Scientist: Our target is the heat induced stress protein YflT from Alphaproteobacteria, possibly just one domain of it, and the binder is an 85-residue minibinder.
Target: MHRNITAIYRTHAVADLVRRELSELGISSSDIRVVPDRDEPVDADGHRTDNKYSDQLHDLHLPDEDLRTYQQSVRRGDYVVSAEVDENQVGRAKEIMRRPEGETHNLDQRSGEFEGETVDPYSDPDNRRTNADWAAERDHDHSDPYTRSYKRNTRLNENN
Starting binder: GLIKEIKQDILNIKDFIRARKRYKRDLKRAKRKLKKLPKSKKNKKRRKRIKRYIEDLKGAIKKNPFYLFLAIIYLIRDIIKLAKQ

Here is the predicted structure of the unmutated complex.
């Protein structure tokens, strides 16, 4: 049984410290994603104007509603950290990911800010269908506005 | 490996030092921008967005020294690990 835990940060250095603490917890590097994975500045308007991270975000296999929030945040200079964790690590991983006060975005506020914004189309339509097929049941913890948690089918990596 | 992590630790330390200065500049700029934006229904959402951005910058400035400290700790730990190889 696995869960995905995802959060958004203002700086790459904070996102990398979060990655590092998750790795120290014992989470494999292949189970931790940071998007963008380097310090990527915004332009004069405060945006990253190309969509070069759309496929990396699509590969997280998240619901379209949440994907919009992540895509729009990345365009505005934010950093996404996504971790695949065992059920017994969820509490510790959530603590690590929400702890950077001031740097971790409030996802309820972010999703509300981007209401009505578009979602980038998938380059491979089968990638979207696979995500929907495996997300048959979701377990959202809405009591923590700084992280999102998604129940994962244990067969997700078996099809890869 | 450890050498890649040490290089990243150094980059993170530099980033936190630059980020604090940048946040303070952006905070001043955002406060000035809000002051020049008329209080009207046309500008209500835009003013709210700028106010939120200001509060976010204040929070990031407040926590910046803690994250710089963590980055330094990770650098020291990585150097010690490398020396023991």
């Amino acid at each position: 049984m696995h869960r995905n835990i995802t959060a958004i940060y203002r700086t790459h250095a904070v996102a990398d410290l979060v990655r590092r603490e998750l790795s120290e917890l014992g989470i494999s590097s292949s189970d931790i994603r940071v998007v963008p994975d380097r310090d990527e500045p915004v332009d004069a308007d405060g945006h990253r104007t190309d969509n070069k991270y759309s496929d990396q975000l699509h590969d997280l296999h998240l619901p379209d509603e949440d994907l919009r929030t992540y895509q729009q945040s990345v365009r505005r200079g934010d950093y996404v950290v996504s971790a695949e964790v065992d059920e017994n690590q969820v509490g510790r991983a959530k603590e690590i990911m929400r702890r950077p006060e001031g740097e971790t975005h409030n996802l309820d506020q972010r999703s509300g800010e981007f209401e009505g914004e578009t979602v980038d189309p998938y380059s491979d339509p089968d990638n979207r269908r696979t995500n929907a097929d495996w997300a048959a049941e979701r377990d959202h913890d809405h009591s923590d506005p700084y992280t999102r948690s998604y129940k994962r089918n244990t067969r997700l990596n078996e099809n890869n | 490996g450890l050498i890649k992590e040490i290089k990243q630790d150094i980059l993170n330390i530099k980033d936190f030092i630059r980020a604090r200065k940048r946040y303070k500049r952006d905070l001043k700029r955002a406060k000035r921008k809000l002051k020049k934006l008329p209080k009207s229904k046309k500008n209500k959402k835009r003013r709210k967005r700028i106010k939120r951005y200001i509060e976010d910058l204040k929070g990031a400035i407040k926590k910046n020294p803690f994250y710089l400290f963590l980055a330094i700790i990770y650098l020291i730990r990585d150097i010690i690990k490398l020396a023991k190889q």
Where on the target does the binder sit?

Colleague: Mostly along a target helix covering H12 to E24, plus the loop P100 to E103, with R10, T11, D39, Q109 and E113 at the edges. Two binder helices make the contacts. In helix 1, E5 and D9 form salt bridges with the target's R19 and R20, N12 hydrogen-bonds to D16, and F16 packs on A13, V14 and L17. In helix 2, D56 pairs with R10, D78 with R20, and Y67 and Y74 add aromatic packing. Everything here, poses and rankings alike, comes from computation; no experiment has checked any of it.

Scientist: The first round is Y67->F, in helix 2. Y67 touches V14, L17, P100 and E103. What does losing the hydroxyl do?

Colleague: The score hardly moves, so the starting design remains the current lead. F67 keeps L17 and P100 but drops V14 and E103. Elsewhere, Y74 gains a hydrogen bond to E21 while Y23 loses its packing on T11. The ring probably matters more here than the hydroxyl, since both versions stay against L17 and P100.

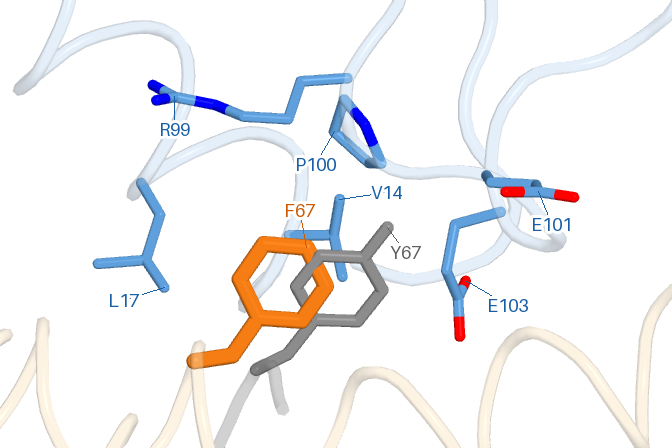
Close-up of Y67->F, old side chain gray, new one orange, with the target's V14, L17, R99, P100, E101 and E103 in blue. Throughout, dashed lines are the polar contacts of just the one model drawn; the text follows the consensus of the predictions, so the two can differ.

Scientist: Next is D15->L + K63->S. D15, in helix 1, packs on A13 but sits near the target's D39, a like charge. K63, in helix 2, packs on E101. How does the pair do?

Colleague: It ranks higher, a plain predicted gain, and becomes the current lead. L15 packs on both A13 and D39, and S63 hydrogen-bonds to the backbone of E101. Removing a negative charge beside D39 may help, but the two replacements arrive together, so neither can claim the gain.

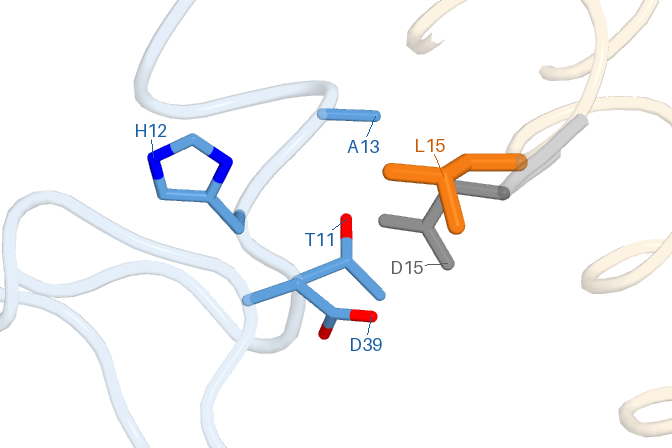
Close-up of D15->L with the target's T11, H12, A13 and D39.

Scientist: Now A60->E + L70->R, both in helix 2. A60 is a small residue against G102 and E103; L70 lies just within reach of L17 and E21. Can both take a charge?

Colleague: A large predicted loss, so the lead stands. The model offers no pose firm enough to read new contacts from. One plausible cause is that E60 brings negative charge to a spot beside the target's E103, though the round can't separate that from the change at 70.

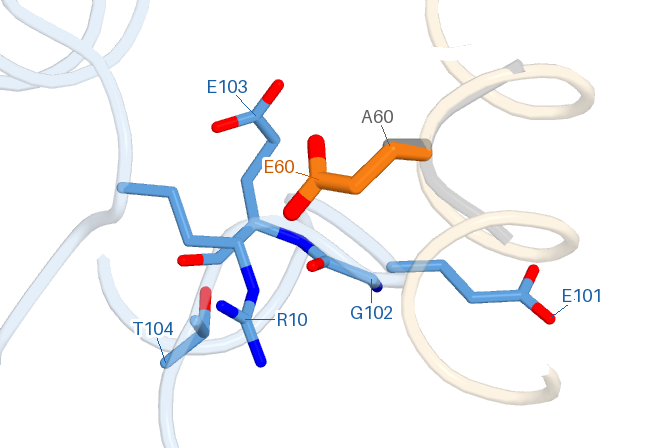
Close-up of A60->E, laid onto the earlier design's pose, with the target's R10, E101, G102, E103 and T104.

Scientist: Then E5->D, alone. E5, in helix 1, holds salt bridges with R19 and R20. The charge stays and the side chain shortens. Is that enough?

Colleague: No, the variant is far inferior by the score and is dropped. D5 only grazes R20, and both salt bridges vanish. Y67 and L70 pick up extra packing on V14, E103 and L17, but that doesn't make up the difference. The likely reason is reach: aspartate is one carbon shorter than glutamate.

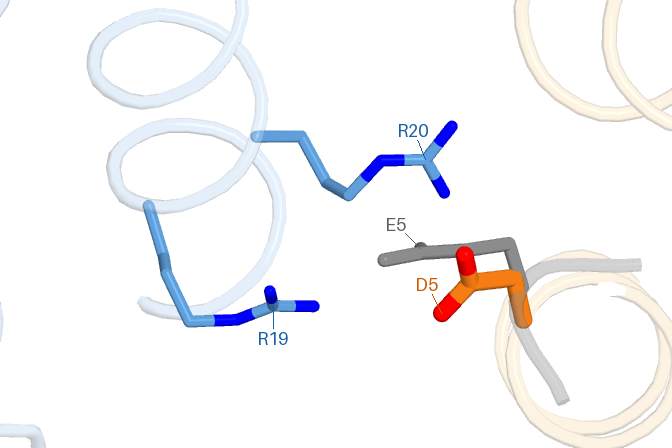
Close-up of E5->D with the target's R19 and R20.

Scientist: Next comes N12->L + L70->I. N12, in helix 1, packs on A13 and hydrogen-bonds to D16. What happens when it turns greasy?

Colleague: The modelled interface deteriorates, by a plain margin, and the lead is unchanged. L12 packs on D16 and L17 without the hydrogen bond, and I70 has no steady contact. The whole pose also shifts: E5 gives up both arginines and ends up near E24, a like charge, while R22 finds D39. Leucine can't hydrogen-bond to D16 through its side chain, which may contribute, but the shift and the second replacement blur the cause.

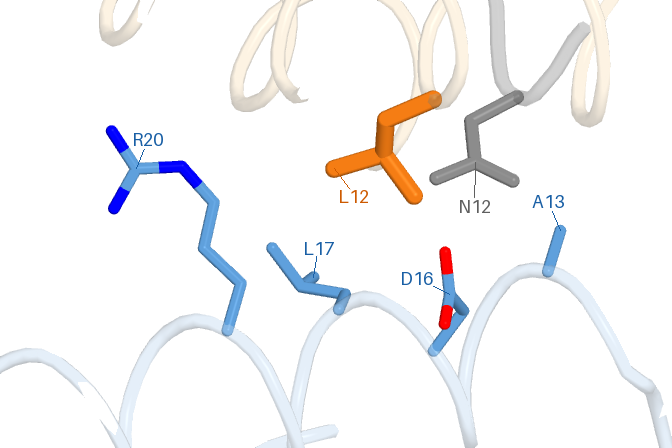
Close-up of N12->L with the target's A13, D16, L17 and R20.

Scientist: Now D56->L + D78->E, in helix 2. D56 pairs with R10 and D78 with R20. One replacement removes a charge, the other keeps it on a longer side chain. Which way does it go?

Colleague: Sharply down, and the lead stays put. No dependable pose comes back, so the new contacts can't be read. L56 certainly can't form a salt bridge with R10, which probably hurts, but how much of the loss belongs to E78 remains open.

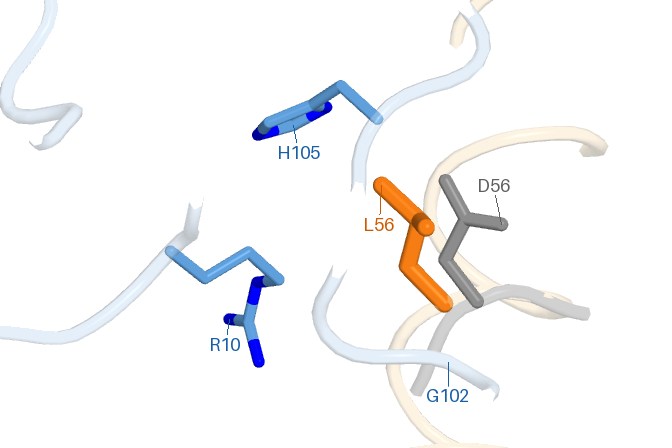
Close-up of D56->L with the target's R10, G102 and H105.

Scientist: N12->K + K81->N follows. N12 still has its hydrogen bond to D16 in the lead, and K81, in helix 2, sits near R20, a like charge. Does moving the positive charge help?

Colleague: It ranks far lower, and the replacements are discarded. Again the model settles on no clear pose. On paper K12 could attract D16 and N81 could ease the repulsion from R20, so simple charge counting doesn't explain this result.

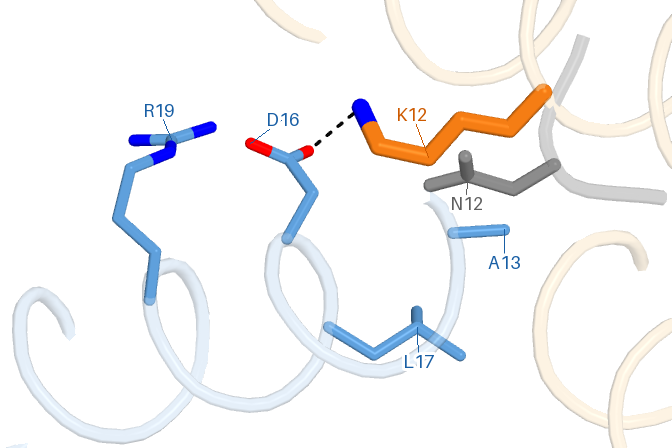
Close-up of N12->K with the target's A13, D16, L17 and R19.

Scientist: Next, L15->E + Y67->H. L15 packs on A13 and D39; Y67 packs on L17 and P100. This puts a negative charge back near D39. How does it rank?

Colleague: Higher, by a plain margin, so both replacements carry forward. E15's side chain hydrogen-bonds to the backbone of H12 and A13 and still packs on A13, despite the like charge at D39. H67 covers V14, L17 and P100. Nearby, binder R18 now forms a salt bridge with D39, which may offset the repulsion, and L70 packs on L17. The gain belongs to the pair.

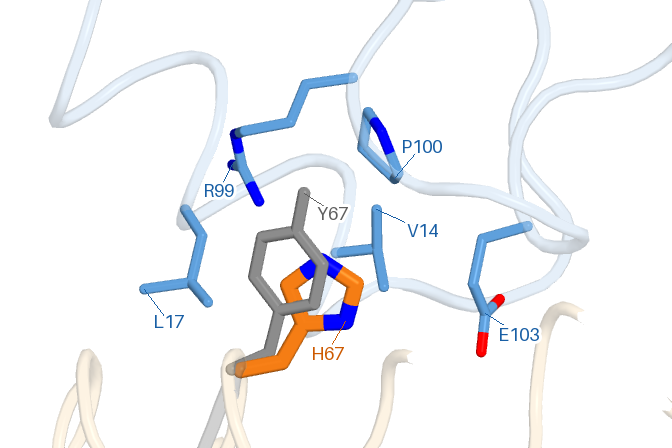
Close-up of Y67->H with the target's V14, L17, R99, P100 and E103.

Scientist: What about K62->H + A71->I, in helix 2? K62 grazes E101 and A71 grazes L17.

Colleague: A large predicted loss; the lead holds. H62 has no steady contact and I71 only brushes A13. Farther off, F16 loses L17, and R52 loses both its hydrogen bond to Q109 and its packing there. Bulkier isoleucine may disturb the helix packing, but these modest contact changes don't really account for so big a drop.

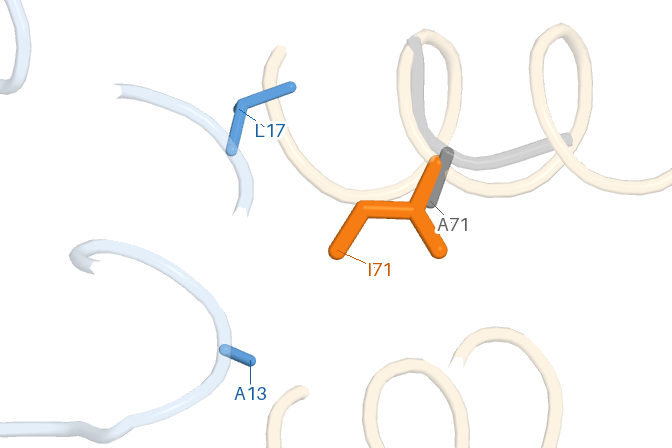
Close-up of A71->I with the target's A13 and L17.

Scientist: Then D9->Y + E15->R, both in helix 1. D9 has a salt bridge with R20, and R15 would face D39 with the opposite charge. Better?

Colleague: Far inferior by the score, so D9 and E15 stay. R15 does form a salt bridge with D39, but E15's hydrogen bonds to the H12 and A13 backbone go, as does R18's salt bridge with D39. Y9 packs on R20 without pairing with it, E5 loses R19, and Q8 loses D16. The new pairing seems to cost more than it brings, though two replacements share the blame.

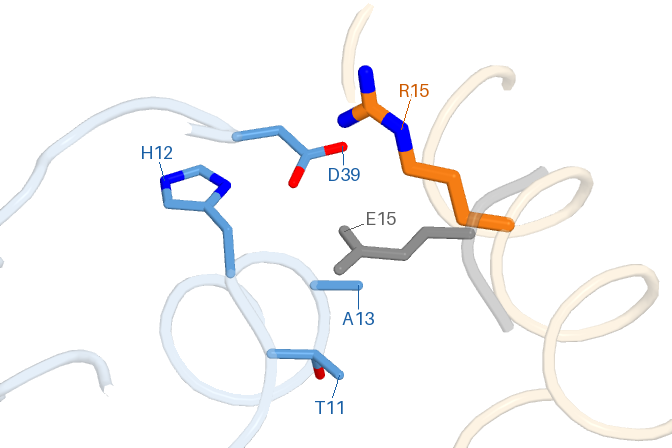
Close-up of E15->R with the target's T11, H12, A13 and D39.

Scientist: Now a single replacement in helix 1, F16->L. F16 packs on A13, V14 and L17. Is the ring needed?

Colleague: Apparently not: the variant is superior by the score, a plain gain, and becomes the current lead. L16 keeps only A13, while S63 adds packing on E101. Fewer contacts with a better rank is not something the contact list explains. Still, this replacement came alone, so the gain is its own.

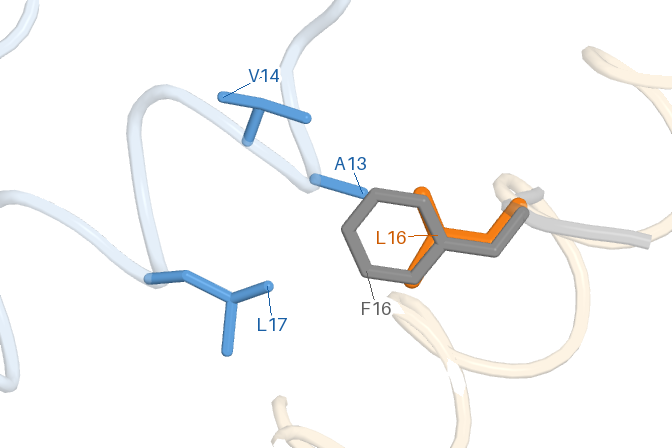
Close-up of F16->L with the target's A13, V14 and L17.

Scientist: Next is Y23->Q + G59->L. Y23, near the end of helix 1, packs on and hydrogen-bonds to E103. G59, in helix 2, grazes E101 and G102.

Colleague: A plain predicted loss, and the lead is kept. Q23 only skims T11 and E103, and L59 touches no more than glycine did. E15 gains a hydrogen bond to H12, without rescuing the rank. Losing the tyrosine's hold on E103 is the likelier cause, though L59 can't be cleared.

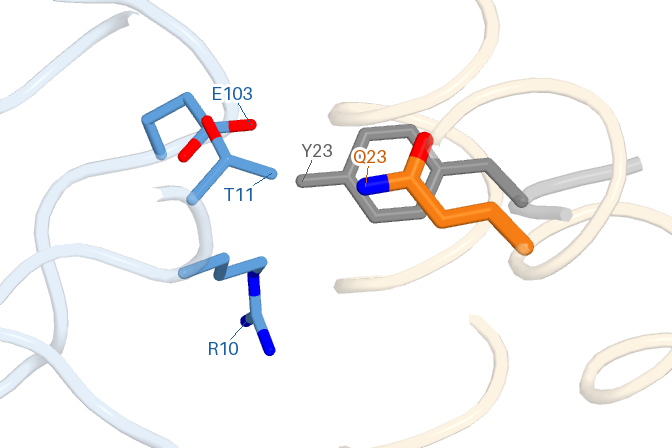
Close-up of Y23->Q with the target's R10, T11 and E103.

Scientist: And E5->A + L16->Y? That removes the charge facing R19 and R20 and puts an aromatic back at 16.

Colleague: It ranks far lower, and the lead is unchanged. Y16 looks busy, packing on A13 and V14 and hydrogen-bonding to their backbone, but A5 has no steady contact and both salt bridges are gone. Q8 also leaves D16, and D56 stops packing on R10. Loss of the charge at 5 probably weighs heavily, in keeping with E5->D; the part played by Y16 is unclear.

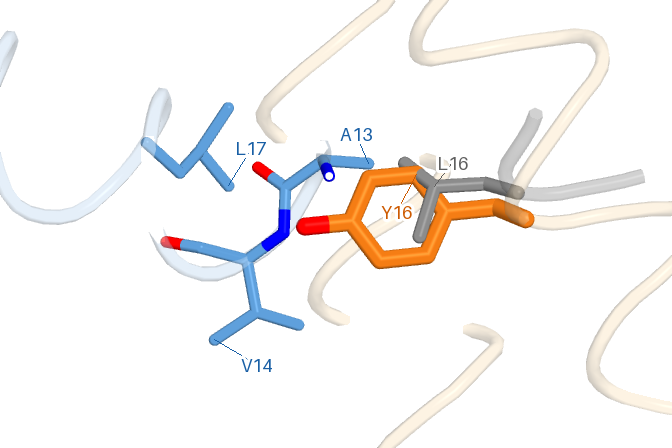
Close-up of L16->Y with the target's A13, V14 and L17.

Scientist: K62->R alone, then. K62 grazes E101, and arginine keeps the charge.

Colleague: No real change in rank, so K62 stays. R62 does form a salt bridge with E101, yet the score gives it no credit. This pairing may lie too near the edge to matter much.

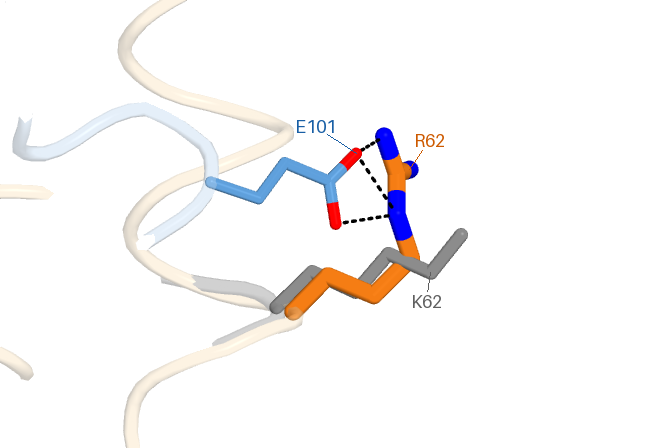
Close-up of K62->R with the target's E101.

Scientist: Next, R52->N + H67->Y, in helix 2. R52 packs on Q109, and H67 on V14, L17 and P100.

Colleague: About level with the lead, which is retained. N52 still packs on Q109, and Y67 keeps L17 and P100 but not V14. Y74 regains a hydrogen bond to E21, A71 packs on L17, and S63 loses E101. Small gains and losses seem to balance, and either ring appears workable at 67.

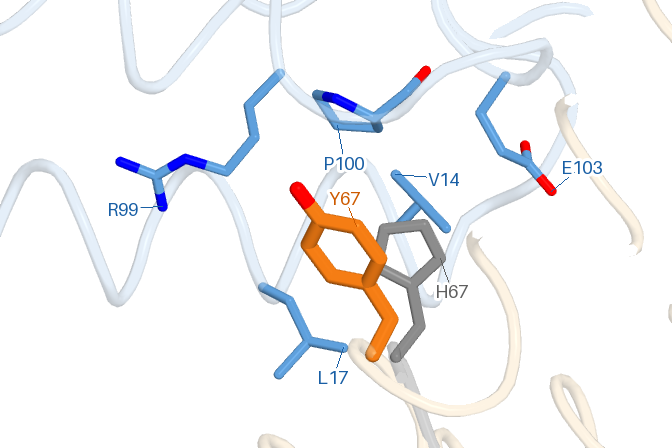
Close-up of H67->Y with the target's V14, L17, R99, P100 and E103.

Scientist: And N12->A + Y53->V? N12 packs on A13 and D16 and hydrogen-bonds to D16; Y53, in helix 2, grazes R10.

Colleague: The modelled interface deteriorates badly, and the lead stands. A12 packs only on A13, V53 has no steady contact, Q8 loses D16, and D56 no longer packs on R10. Alanine's side chain can't replace the hydrogen bond to D16, a probable part of the loss, with V53 a possible partner in it.

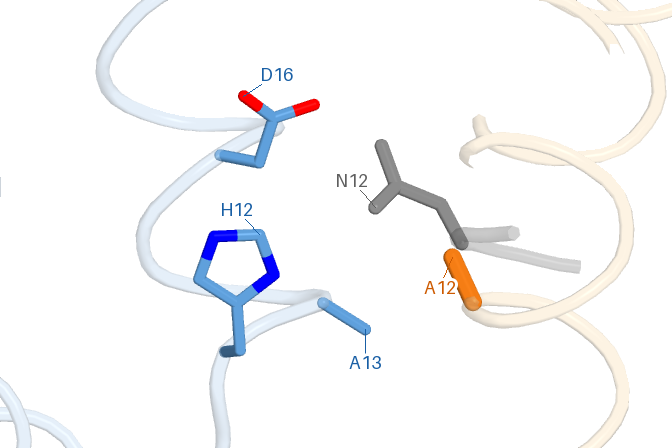
Close-up of N12->A with the target's H12, A13 and D16.

Scientist: So which design finishes on top?

Colleague: The one carrying D15->E, F16->L, K63->S and Y67->H, which ranks far higher than the start, with a confident predicted interface.
Best design: GLIKEIKQDILNIKELIRARKRYKRDLKRAKRKLKKLPKSKKNKKRRKRIKRYIEDLKGAIKSNPFHLFLAIIYLIRDIIKLAKQ

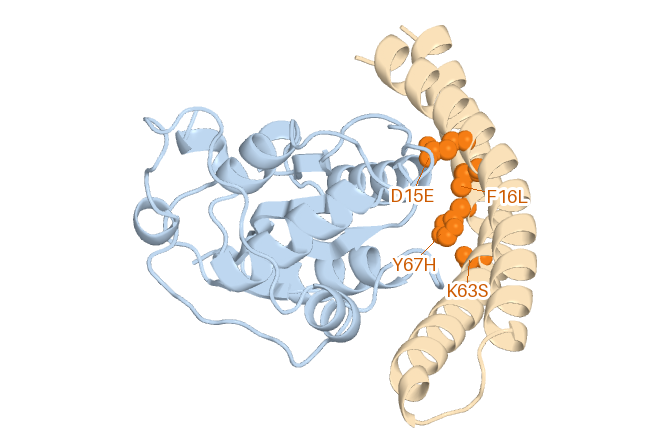
The whole final complex, target pale blue and binder pale orange, with the side chains that differ from the start as orange spheres.

Scientist: What does this target want from a binder?

Colleague: The predictions favor acids facing its arginines. Glutamate at 5 is the clearest case, since shortening it alone is costly. D9 and D56 fit the pattern, as does D78, but they were only changed alongside other residues.

At 12, asparagine looks best kept: leucine, lysine and alanine all rank lower, each with a partner replacement. At 15, glutamate is favored for its hold on the H12 and A13 backbone; leucine also served in an earlier lead, while arginine came with a large loss. At 16, leucine beats phenylalanine, for reasons the contacts don't show.

Position 67 wants a ring over L17 and P100, and tyrosine, phenylalanine and histidine all seem usable. Y23 appears worth keeping against E103, and a small serine at 63 suits E101. The predictions advise against charge at 60 and 70 together, and against trusting a new salt bridge by itself: R62 gained one for no benefit, and R15 gained one in a round that lost heavily.